# Tuning a nanobody against a glutaredoxin domain

The target is a glutaredoxin domain-containing protein from Asteroideae.

Target sequence: MSNTKIDDSFSDQWQQWAALSFGYQTALRVKNMVFERPVVVFSKSSCILSHTVKSLFNDFGVNPTIYELDEIARGREIEQALSVLGCSTLPTVFIGGELVGGANEIMSLQLKSGLKPMLIRAGALWV

Starting nanobody, numbered sequentially along the chain: QVQLQESGGGLVQAGGSLRLSCAASGNTKDIIAMGWYRQAPGKEREFVAAIMKSGYKTYADSVKGRFTISRDNAKNTVYLQMNSLKPEDTAVYYCASDSSDYWGQGTQVTVSS

The two are predicted to dock like this:
């Protein structure tokens, strides 16, 4: 396990979320998915906003890991778990294991020049 | 909720052009992005282009440089200008938005060689 992916505040959030969600196994699966890769996007294959989000990351030279919840096993369970976390709309973007939000939140970060520092901290970009 | 109506498809020779339109009606103020997918017979539906409310545009690699997406805010209408059309662009083109969960009937584009 890499020590660079988790701090105590993230662990507390994930424990609280696991207690409120569809069970420990779903919460653990989502935690593993978002911490395995620097940028993780949960989406559906019909979601037009996910293409916009992917394009923005590609402009930085970052290729996000995208999970199409309508195409993976137990994707509905993950979608419902994300809703409990406060992410009721897709796409839902995680950077460095931290929930950022959807397309509006990503575009707001870009306009405020906050996205690049976040990508660097997550190890998705190198200075 | 949000209703999307596609139009502008047709038959065109390779190298030609077409302009597709997608008019949105209903509760349109919450729309963040609109755009286009296409589906050729026997293939999966694939992303073509999108435009965000902010004006940010996204294109599939296969159409970049040939297709241009634009928006008319007054009409809540998105356009896909398709230039230098190729036979592989033949498909049913579907309009989509982040506020609509259904696929309409689409508009057929057929490019003859």
């Amino acid at each position: 396990m890499s020590n660079t992916k988790i701090d105590d505040s993230f662990s507390d959030q994930w424990q609280q979320w696991a207690a409120l969600s569809f069970g420990y196994q779903t919460a653990l699966r989502v935690k593993n998915m978002v911490f395995e890769r620097p940028v993780v996007v949960f989406s559906k294959s019909s979601c037009i906003l996910s293409h916009t989000v992917k394009s923005l990351f590609n402009d930085f030279g970052v290729n996000p890991t995208i999970y199409e919840l309508d195409e993976i096993a137990r994707g509905r369970e993950i979608e419902q778990a994300l809703s409990v976390l406060g992410c009721s709309t897709l796409p839902t973007v995680f950077i460095g294991g931290e929930l950022v939000g959807g397309a509006n939140e990503i575009m707001s970060l870009q306009l405020k020049s906050g996205l690049k520092p976040m990508l660097i901290r997550a190890g998705a970009l190198w200075v | 909720q949000v209703q999307l109506q596609e139009s502008g498809g047709g038959l065109v020779q390779a190298g030609g052009s077409l302009r597709l339109s997608c008019a949105a009606s209903g509760n349109t103020k919450d729309i963040i992005a609109m755009g286009w997918y296409r589906q050729a017979p026997g293939k999966e539906r694939e992303f073509v282009a999108a435009i965000m409310k902010s004006g940010y545009k996204t294109y599939a690699d296969s159409v970049k440089g040939r297709f241009t997406i634009s928006r008319d805010n007054a009409k809540n209408t998105v356009y896909l200008q398709m230039n230098s059309l190729k036979p592989e662009d033949t498909a049913v083109y579907y309009c989509a938005s982040d506020s609509s969960d259904y696929w309409g009937q689409g508009t057929q584009v057929t490019v003859s060689s």

All structures and binding changes here come from a computational model of the interface, and none is measured.

## Trial 1: p.Tyr56Trp

With p.Tyr56Trp, predicted binding moves downward from the starting design. This CDR2 substitution trades a phenol for a bulkier indole. Neither version settles into a reliable position on the target, so contacts cannot explain the drop.

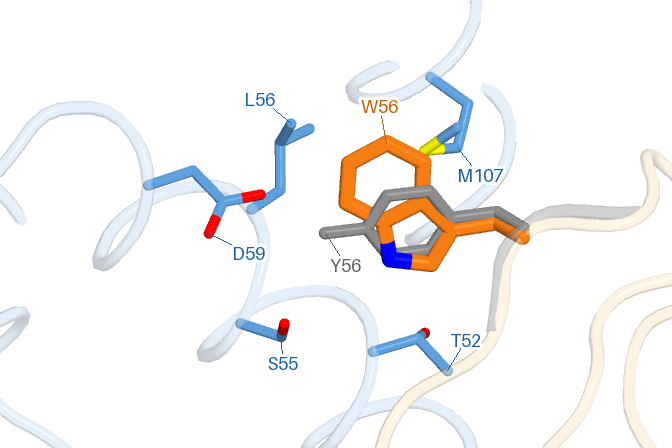
Binder p.Tyr56Trp near target Thr52, Leu56 and Asp59, with the old side chain gray, the new one orange and target residues blue. Throughout, dashed lines are the polar contacts of just the one model drawn; a bond that most other predictions lack is treated as absent in the text.

## Trial 2: p.Tyr56Met

The p.Tyr56Met variant has lower predicted affinity than the starting design. A flexible, nonpolar chain replaces the ring, and the binder's placement remains uncertain.

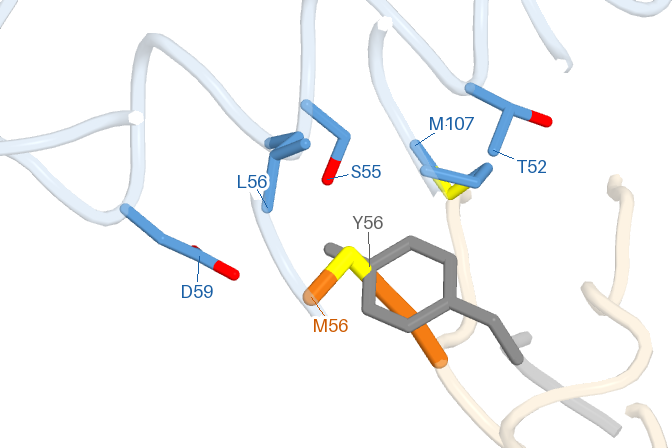
Binder p.Tyr56Met near target Thr52, Leu56 and Met107.

## Trial 3: p.Thr58Leu + p.Ala96Leu

The computed verdict on p.Thr58Leu + p.Ala96Leu is reduced binding. The pair adds greasy bulk to CDR2 and CDR3 without producing a well-defined complex, and neither substitution can be singled out.

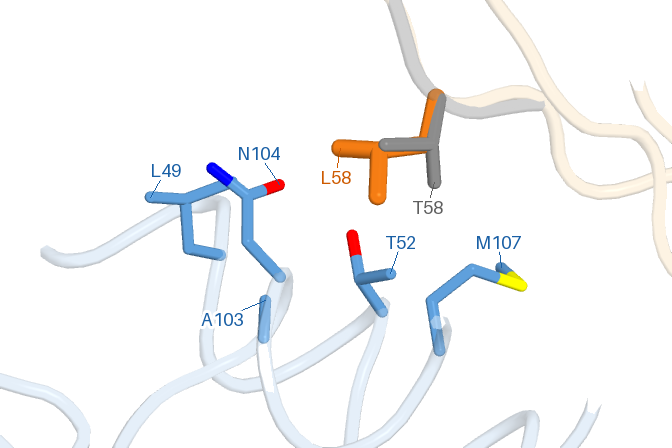
Binder p.Thr58Leu with target Leu49, Thr52 and Met107, the old binder overlaid on the new pose.

## Trial 4: p.Tyr56Ser

In the model, p.Tyr56Ser appears to compromise binding. Serine keeps a hydroxyl but gives up the ring's broad surface. There is still no dependable pose to interpret.

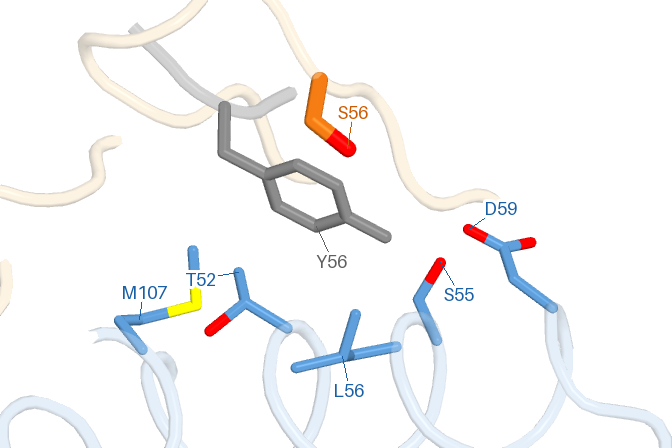
Binder p.Tyr56Ser near target Ser55, Leu56 and Asp59.

## Trial 5: p.Met34Gln + p.Tyr56His

Carrying p.Met34Gln + p.Tyr56His, the binder is predicted to bind worse than the starting design. CDR1 gains a polar amide and CDR2 a smaller, more polar ring. The docking stays unresolved, and the start remains the best design so far.

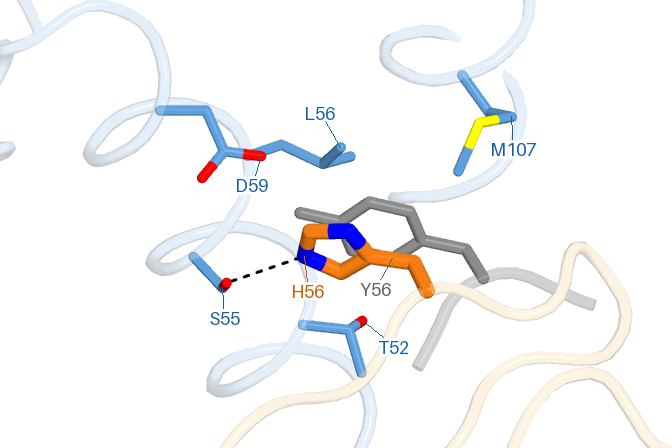
Binder p.Tyr56His near target Thr52, Ser55 and Asp59.

## Trial 6: p.Ile32Met

If the binder takes on p.Ile32Met, its predicted engagement with the target is enhanced. A credible pose emerges, with this CDR1 methionine resting against target Leu49 and Asn104. Isoleucine branches right beside the backbone and methionine does not, which may let it fit between them. Met32 is carried forward.

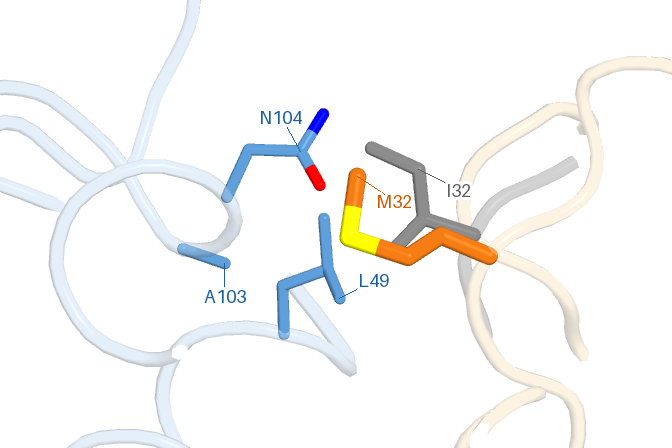
Binder p.Ile32Met beside target Leu49, Ala103 and Asn104.

## Trial 7: p.Met32Leu + p.Ser99His

With p.Met32Leu + p.Ser99His, predicted binding moves upward from the best design so far. Binder Leu32 meets the same target Leu49 and Asn104, plausibly with less flexibility to surrender. In CDR3, neither serine nor histidine at 99 holds a lasting contact, while binder Thr58 loses touch with target His51.

The contacts don't show which substitution helps. Both are kept.

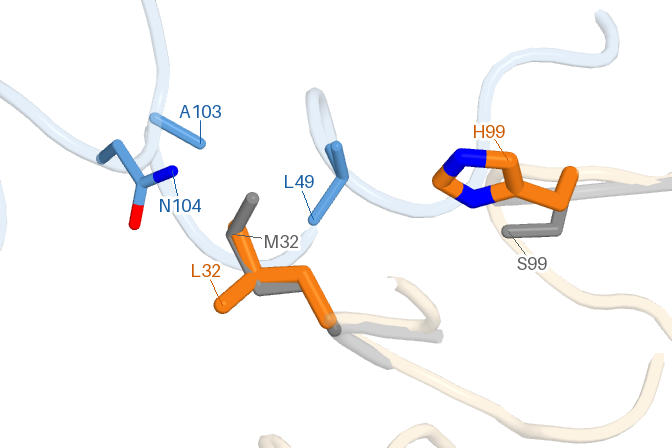
Binder p.Met32Leu + p.Ser99His, with target Leu49, Ala103 and Asn104.

## Trial 8: p.Met52Leu + p.Tyr56Phe

The p.Met52Leu + p.Tyr56Phe variant has far lower predicted affinity than the best design so far. In CDR2, Met52 had lain against target Leu49, Thr52 and Met107. Binder Tyr56 had covered target Thr52, Leu56 and Met107, hydrogen bonding to Ser55, Asp59 and the Leu56 backbone.

The variant has no reliable pose. Leucine's shorter reach or the missing hydroxyl could be responsible, but the pair does not separate them.

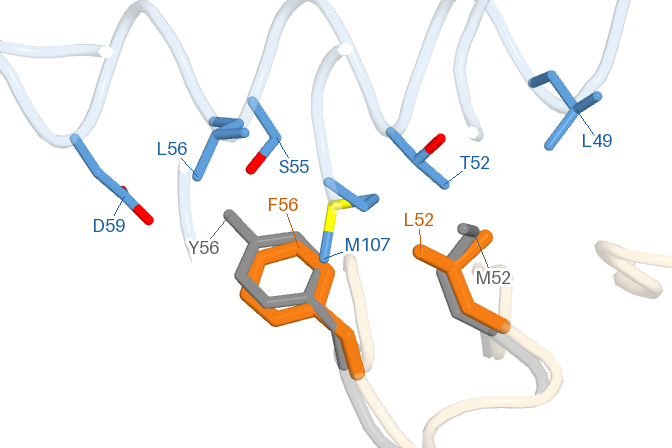
Binder p.Met52Leu + p.Tyr56Phe, with target Leu49, Thr52, Asp59 and Met107.

## Trial 9: p.Asp30Asn + p.Leu32Ile

The computed verdict on p.Asp30Asn + p.Leu32Ile is sharply reduced binding. The pose becomes uncertain again. Binder Asp30 had no stable target contact, whereas Leu32 sat against target Leu49 and Asn104. Isoleucine is the likelier culprit, since it also accompanied the unresolved starting pose, though the charge removed at 30 may matter too.

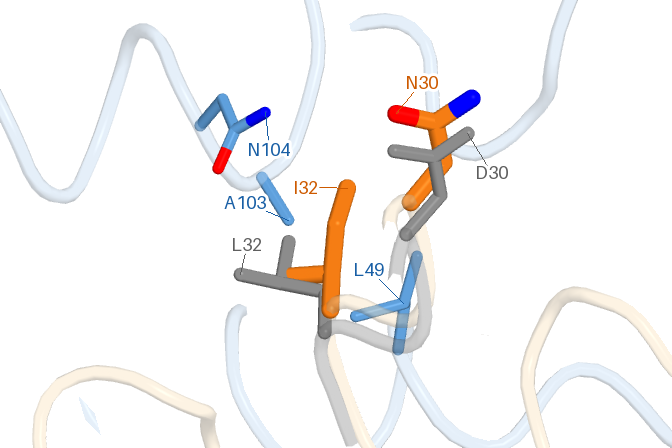
Binder p.Asp30Asn + p.Leu32Ile, with target Leu49 and Asn104.

## Trial 10: p.Ala96Trp + p.Asp98Val

In the model, p.Ala96Trp + p.Asp98Val appears to compromise binding severely. In CDR3, Ala96 had grazed target Ile48 and Asp98 had leaned on target Leu49. Greasier residues might seem to suit those neighbors, yet the complex loses definition. Tryptophan may be too large, or valine may disturb the loop.

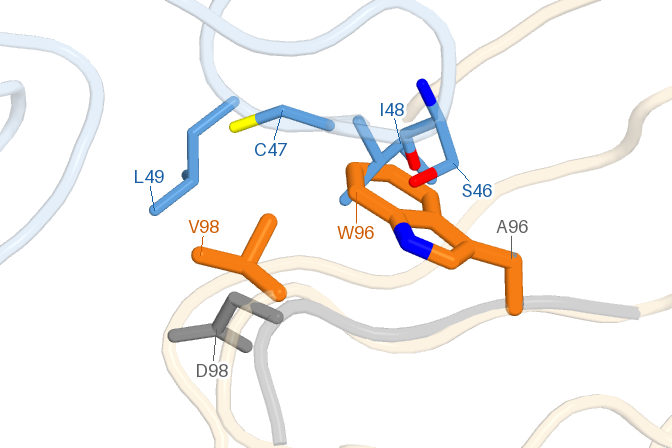
Binder p.Ala96Trp + p.Asp98Val near target Ile48 and Leu49, overlaid on the earlier design's pose.

## Trial 11: p.Met52Phe + p.Thr58Ser

Carrying p.Met52Phe + p.Thr58Ser, the binder is predicted to bind better than the best design so far. Binder Phe52 keeps methionine's contacts with target Leu49, Thr52 and Met107 and adds Ala103, suggesting that a ring fills this largely nonpolar patch well. Where binder Thr58 pressed against target Thr52 and Ser55, serine only brushes them and His51.

Binder Lys53 also gains a hydrogen bond to target Asn104, while binder Ala33 leaves target Leu49. The pair goes forward with shared credit.

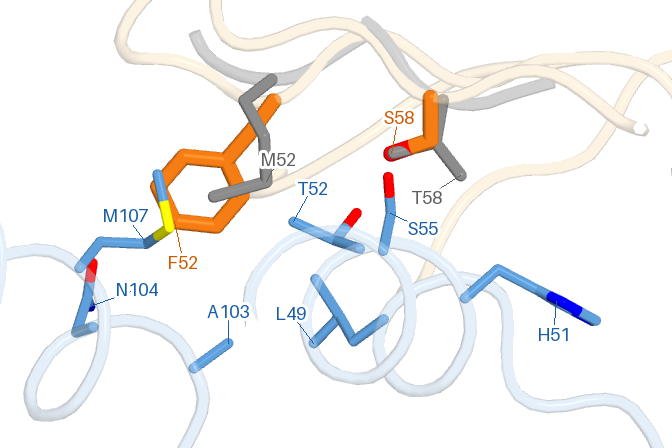
Binder p.Met52Phe + p.Thr58Ser, with target Leu49, Thr52, Ser55, Ala103 and Met107.

## Trial 12: p.Ser100Gly

If the binder takes on p.Ser100Gly, its predicted engagement is roughly preserved. This CDR3 serine had no persistent contact, and glycine just skims target Ser46. Binder Asp98 gains backbone-to-backbone hydrogen bonds with target Ile48 and Leu49, and binder His99 gains a backbone hydrogen bond to target Ser46.

Binder Tyr37, however, loses its packing against target His51. That loss and a floppier loop may offset the gains. Ser100 stays.

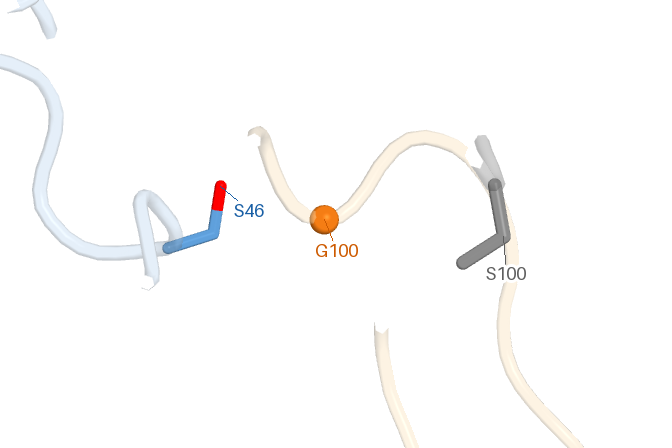
Binder p.Ser100Gly near target Ser46, the old binder overlaid on the new pose.

## Trial 13: p.Tyr56Phe + p.Lys57Pro

With p.Tyr56Phe + p.Lys57Pro, predicted binding moves upward. Binder Phe56 gives up tyrosine's hydrogen bonds to target Ser55, Leu56 and Asp59, but its ring lies across all three, plus Thr52 and Met107. Pro57 only grazes target Ser55, as lysine did, and may stiffen CDR2.

Binder Ser58 now nestles against target His51 and hydrogen bonds to its backbone and to Ser55. Binder Tyr37 loses its contacts with His51, and Lys53 its bond to target Asn104. The hydroxyl at 56 is evidently dispensable in this setting, although neither substitution is isolated. Both are carried forward.

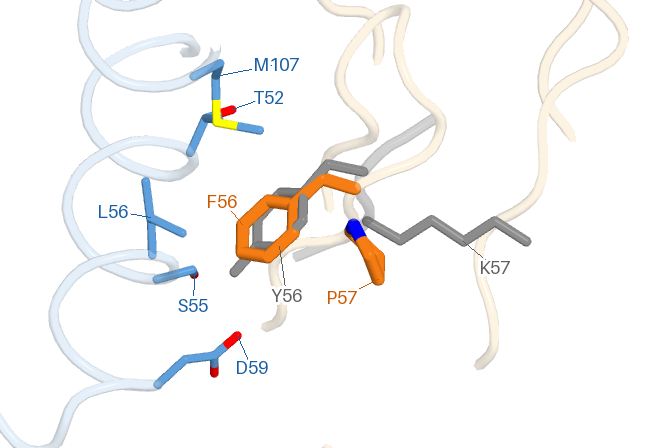
Binder p.Tyr56Phe + p.Lys57Pro, with target Thr52, Ser55, Leu56, Asp59 and Met107.

## Trial 14: p.Leu32Met

The p.Leu32Met variant has far lower predicted affinity than the best design so far. Methionine touches the same target Leu49 and Asn104, but binder Ser58 no longer sits snugly against target His51. This lone substitution shows a preference for leucine, perhaps because its firmer shape seats the whole binder better.

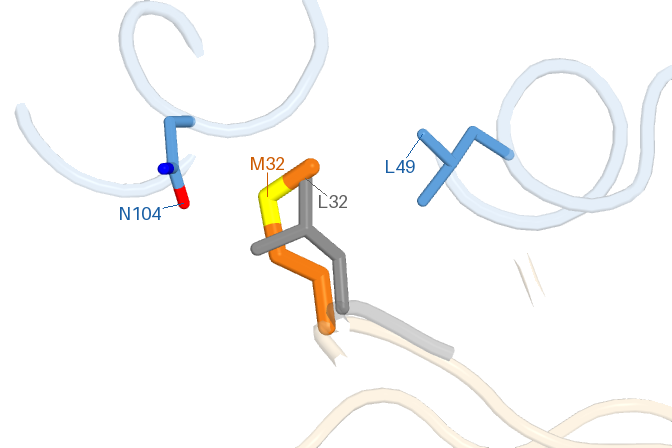
Binder p.Leu32Met beside target Leu49 and Asn104.

## Trial 15: p.Ser58Thr + p.Ser97Arg

The computed verdict on p.Ser58Thr + p.Ser97Arg is reduced binding. Binder Thr58 contacts target His51 and Ser55 without serine's hydrogen bonds, possibly because its extra methyl turns the hydroxyl away. In CDR3, Arg97 merely brushes target Ile48, as serine did.

Binder Asp98 gains a backbone hydrogen bond with Ile48, and His99 meets target Cys47 and bonds to the target's Leu90 backbone. These additions apparently fail to compensate.

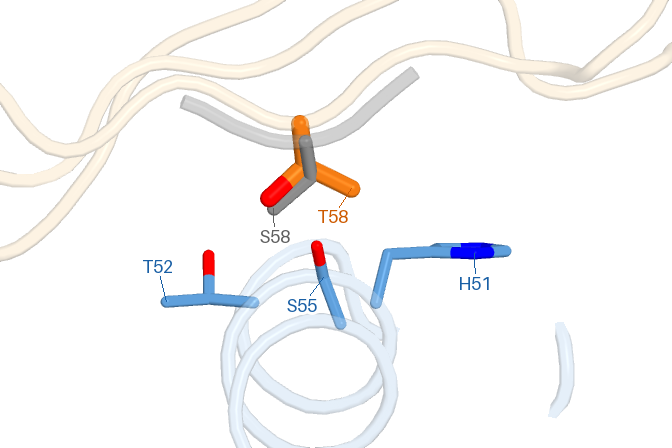
Binder p.Ser58Thr beside target His51, Thr52 and Ser55.

## Trial 16: p.Ala96Leu + p.Ser97Met

In the model, p.Ala96Leu + p.Ser97Met appears to compromise binding. Binder Leu96 makes fuller contact with target Ile48 than alanine did, while Met97 loses serine's light touch there. Binder Asp98 and His99 gain the same contacts as in trial 15.

The contacts don't account for the decline, though leaving a greasy methionine without a partner could carry a cost.

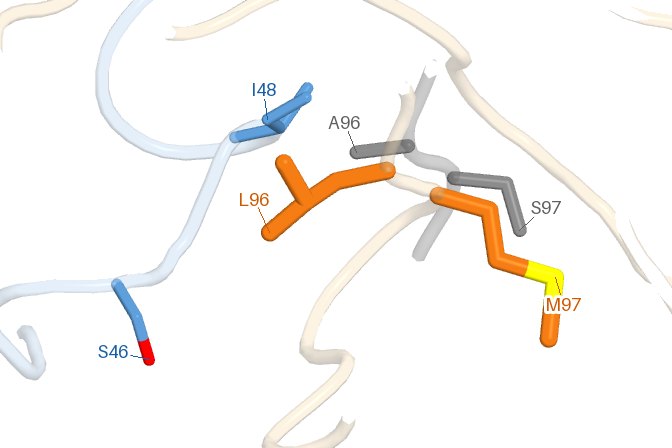
Binder p.Ala96Leu + p.Ser97Met near target Ser46 and Ile48.

## Trial 17: p.Gly35Glu + p.Phe52Thr

Carrying p.Gly35Glu + p.Phe52Thr, the binder is predicted to bind far worse than the best design so far. No trustworthy pose remains. Gly35 in CDR1 had skimmed target Ile48, so glutamate may force bulk and charge against a nonpolar neighbor. Threonine is probably also too small to replace the ring against target Leu49, Thr52 and Met107.

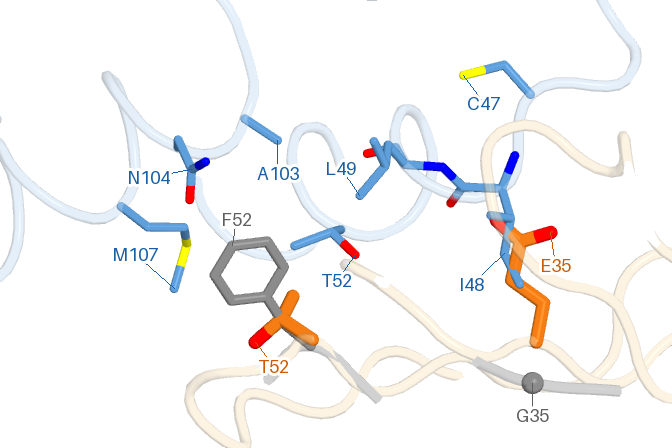
Binder p.Gly35Glu + p.Phe52Thr near target Ile48, Leu49 and Met107, overlaid on the earlier design's pose.

## Trial 18: p.Phe56Ile + p.Asp98Gly

If the binder takes on p.Phe56Ile + p.Asp98Gly, its predicted engagement is greatly impaired. Its placement becomes uncertain too. Isoleucine lacks the flat face that spanned target Thr52, Ser55, Leu56, Asp59 and Met107, and glycine removes the side chain that met target Leu49. Either loss could be decisive.

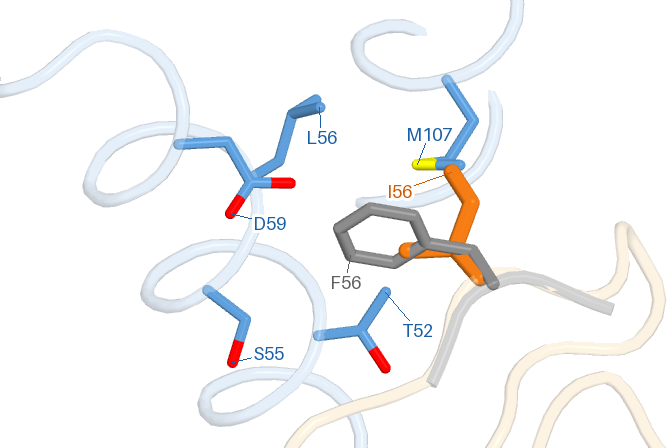
Binder p.Phe56Ile near target Thr52, Leu56 and Met107, overlaid on the earlier design's pose.

## Trial 19: p.Phe52Met + p.Phe56Tyr

With p.Phe52Met + p.Phe56Tyr, predicted binding moves steeply downward. Binder Met52 keeps target Leu49 and Thr52 but misses Met107. Binder Tyr56 hydrogen bonds to target Asp59 and still meets Leu56 and Met107, but lifts off Thr52 and Ser55. Binder Ser58 loses its hold on target His51. One added hydrogen bond seems a poor exchange for that packing.

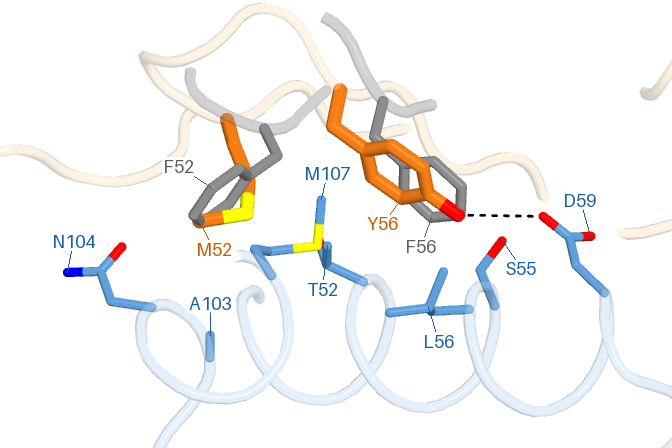
Binder p.Phe52Met + p.Phe56Tyr, with target Thr52, Ser55, Asp59 and Met107.

## What this target wants

The best design overall comes from trial 13. It has a confidently modelled interface and is predicted to bind far better than the start, carrying p.Ile32Leu + p.Met52Phe + p.Tyr56Phe + p.Lys57Pro + p.Thr58Ser + p.Ser99His.

Final sequence: QVQLQESGGGLVQAGGSLRLSCAASGNTKDILAMGWYRQAPGKEREFVAAIFKSGFPSYADSVKGRFTISRDNAKNTVYLQMNSLKPEDTAVYYCASDHSDYWGQGTQVTVSS

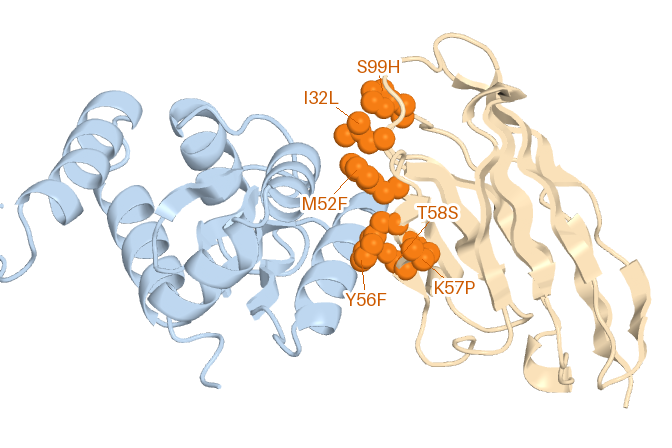
The final complex, target in pale blue and binder in pale orange, with side chains that differ from the start as orange spheres.

The predictions favor well-shaped nonpolar side chains against the target's helices. The clearest case is binder position 32, where leucine meets target Leu49 and Asn104 and outperforms methionine, which in turn outperforms isoleucine.

In CDR2, they favor phenylalanine at 52 against target Leu49, Thr52 and Met107, and at 56 across target Thr52, Ser55, Leu56, Asp59 and Met107. A small serine at 58 supplies hydrogen bonds to the target's His51 backbone and Ser55. These choices, like Pro57 and His99, arrived in pairs, so their individual worth is less certain.

Unchanged binder residues complete the interface: Tyr37 and Ala50 against target Ile48, Phe47 against target His51, and Asp98 against target Leu49.

With the same caution about paired substitutions, the predictions argue against smaller side chains at binder positions 52 and 56, bulk at 35, 96 or 97, and replacing Asp98. Extra CDR3 hydrogen bonds never come with a computed gain here, so keeping the CDR1 and CDR2 packing intact looks like the better priority.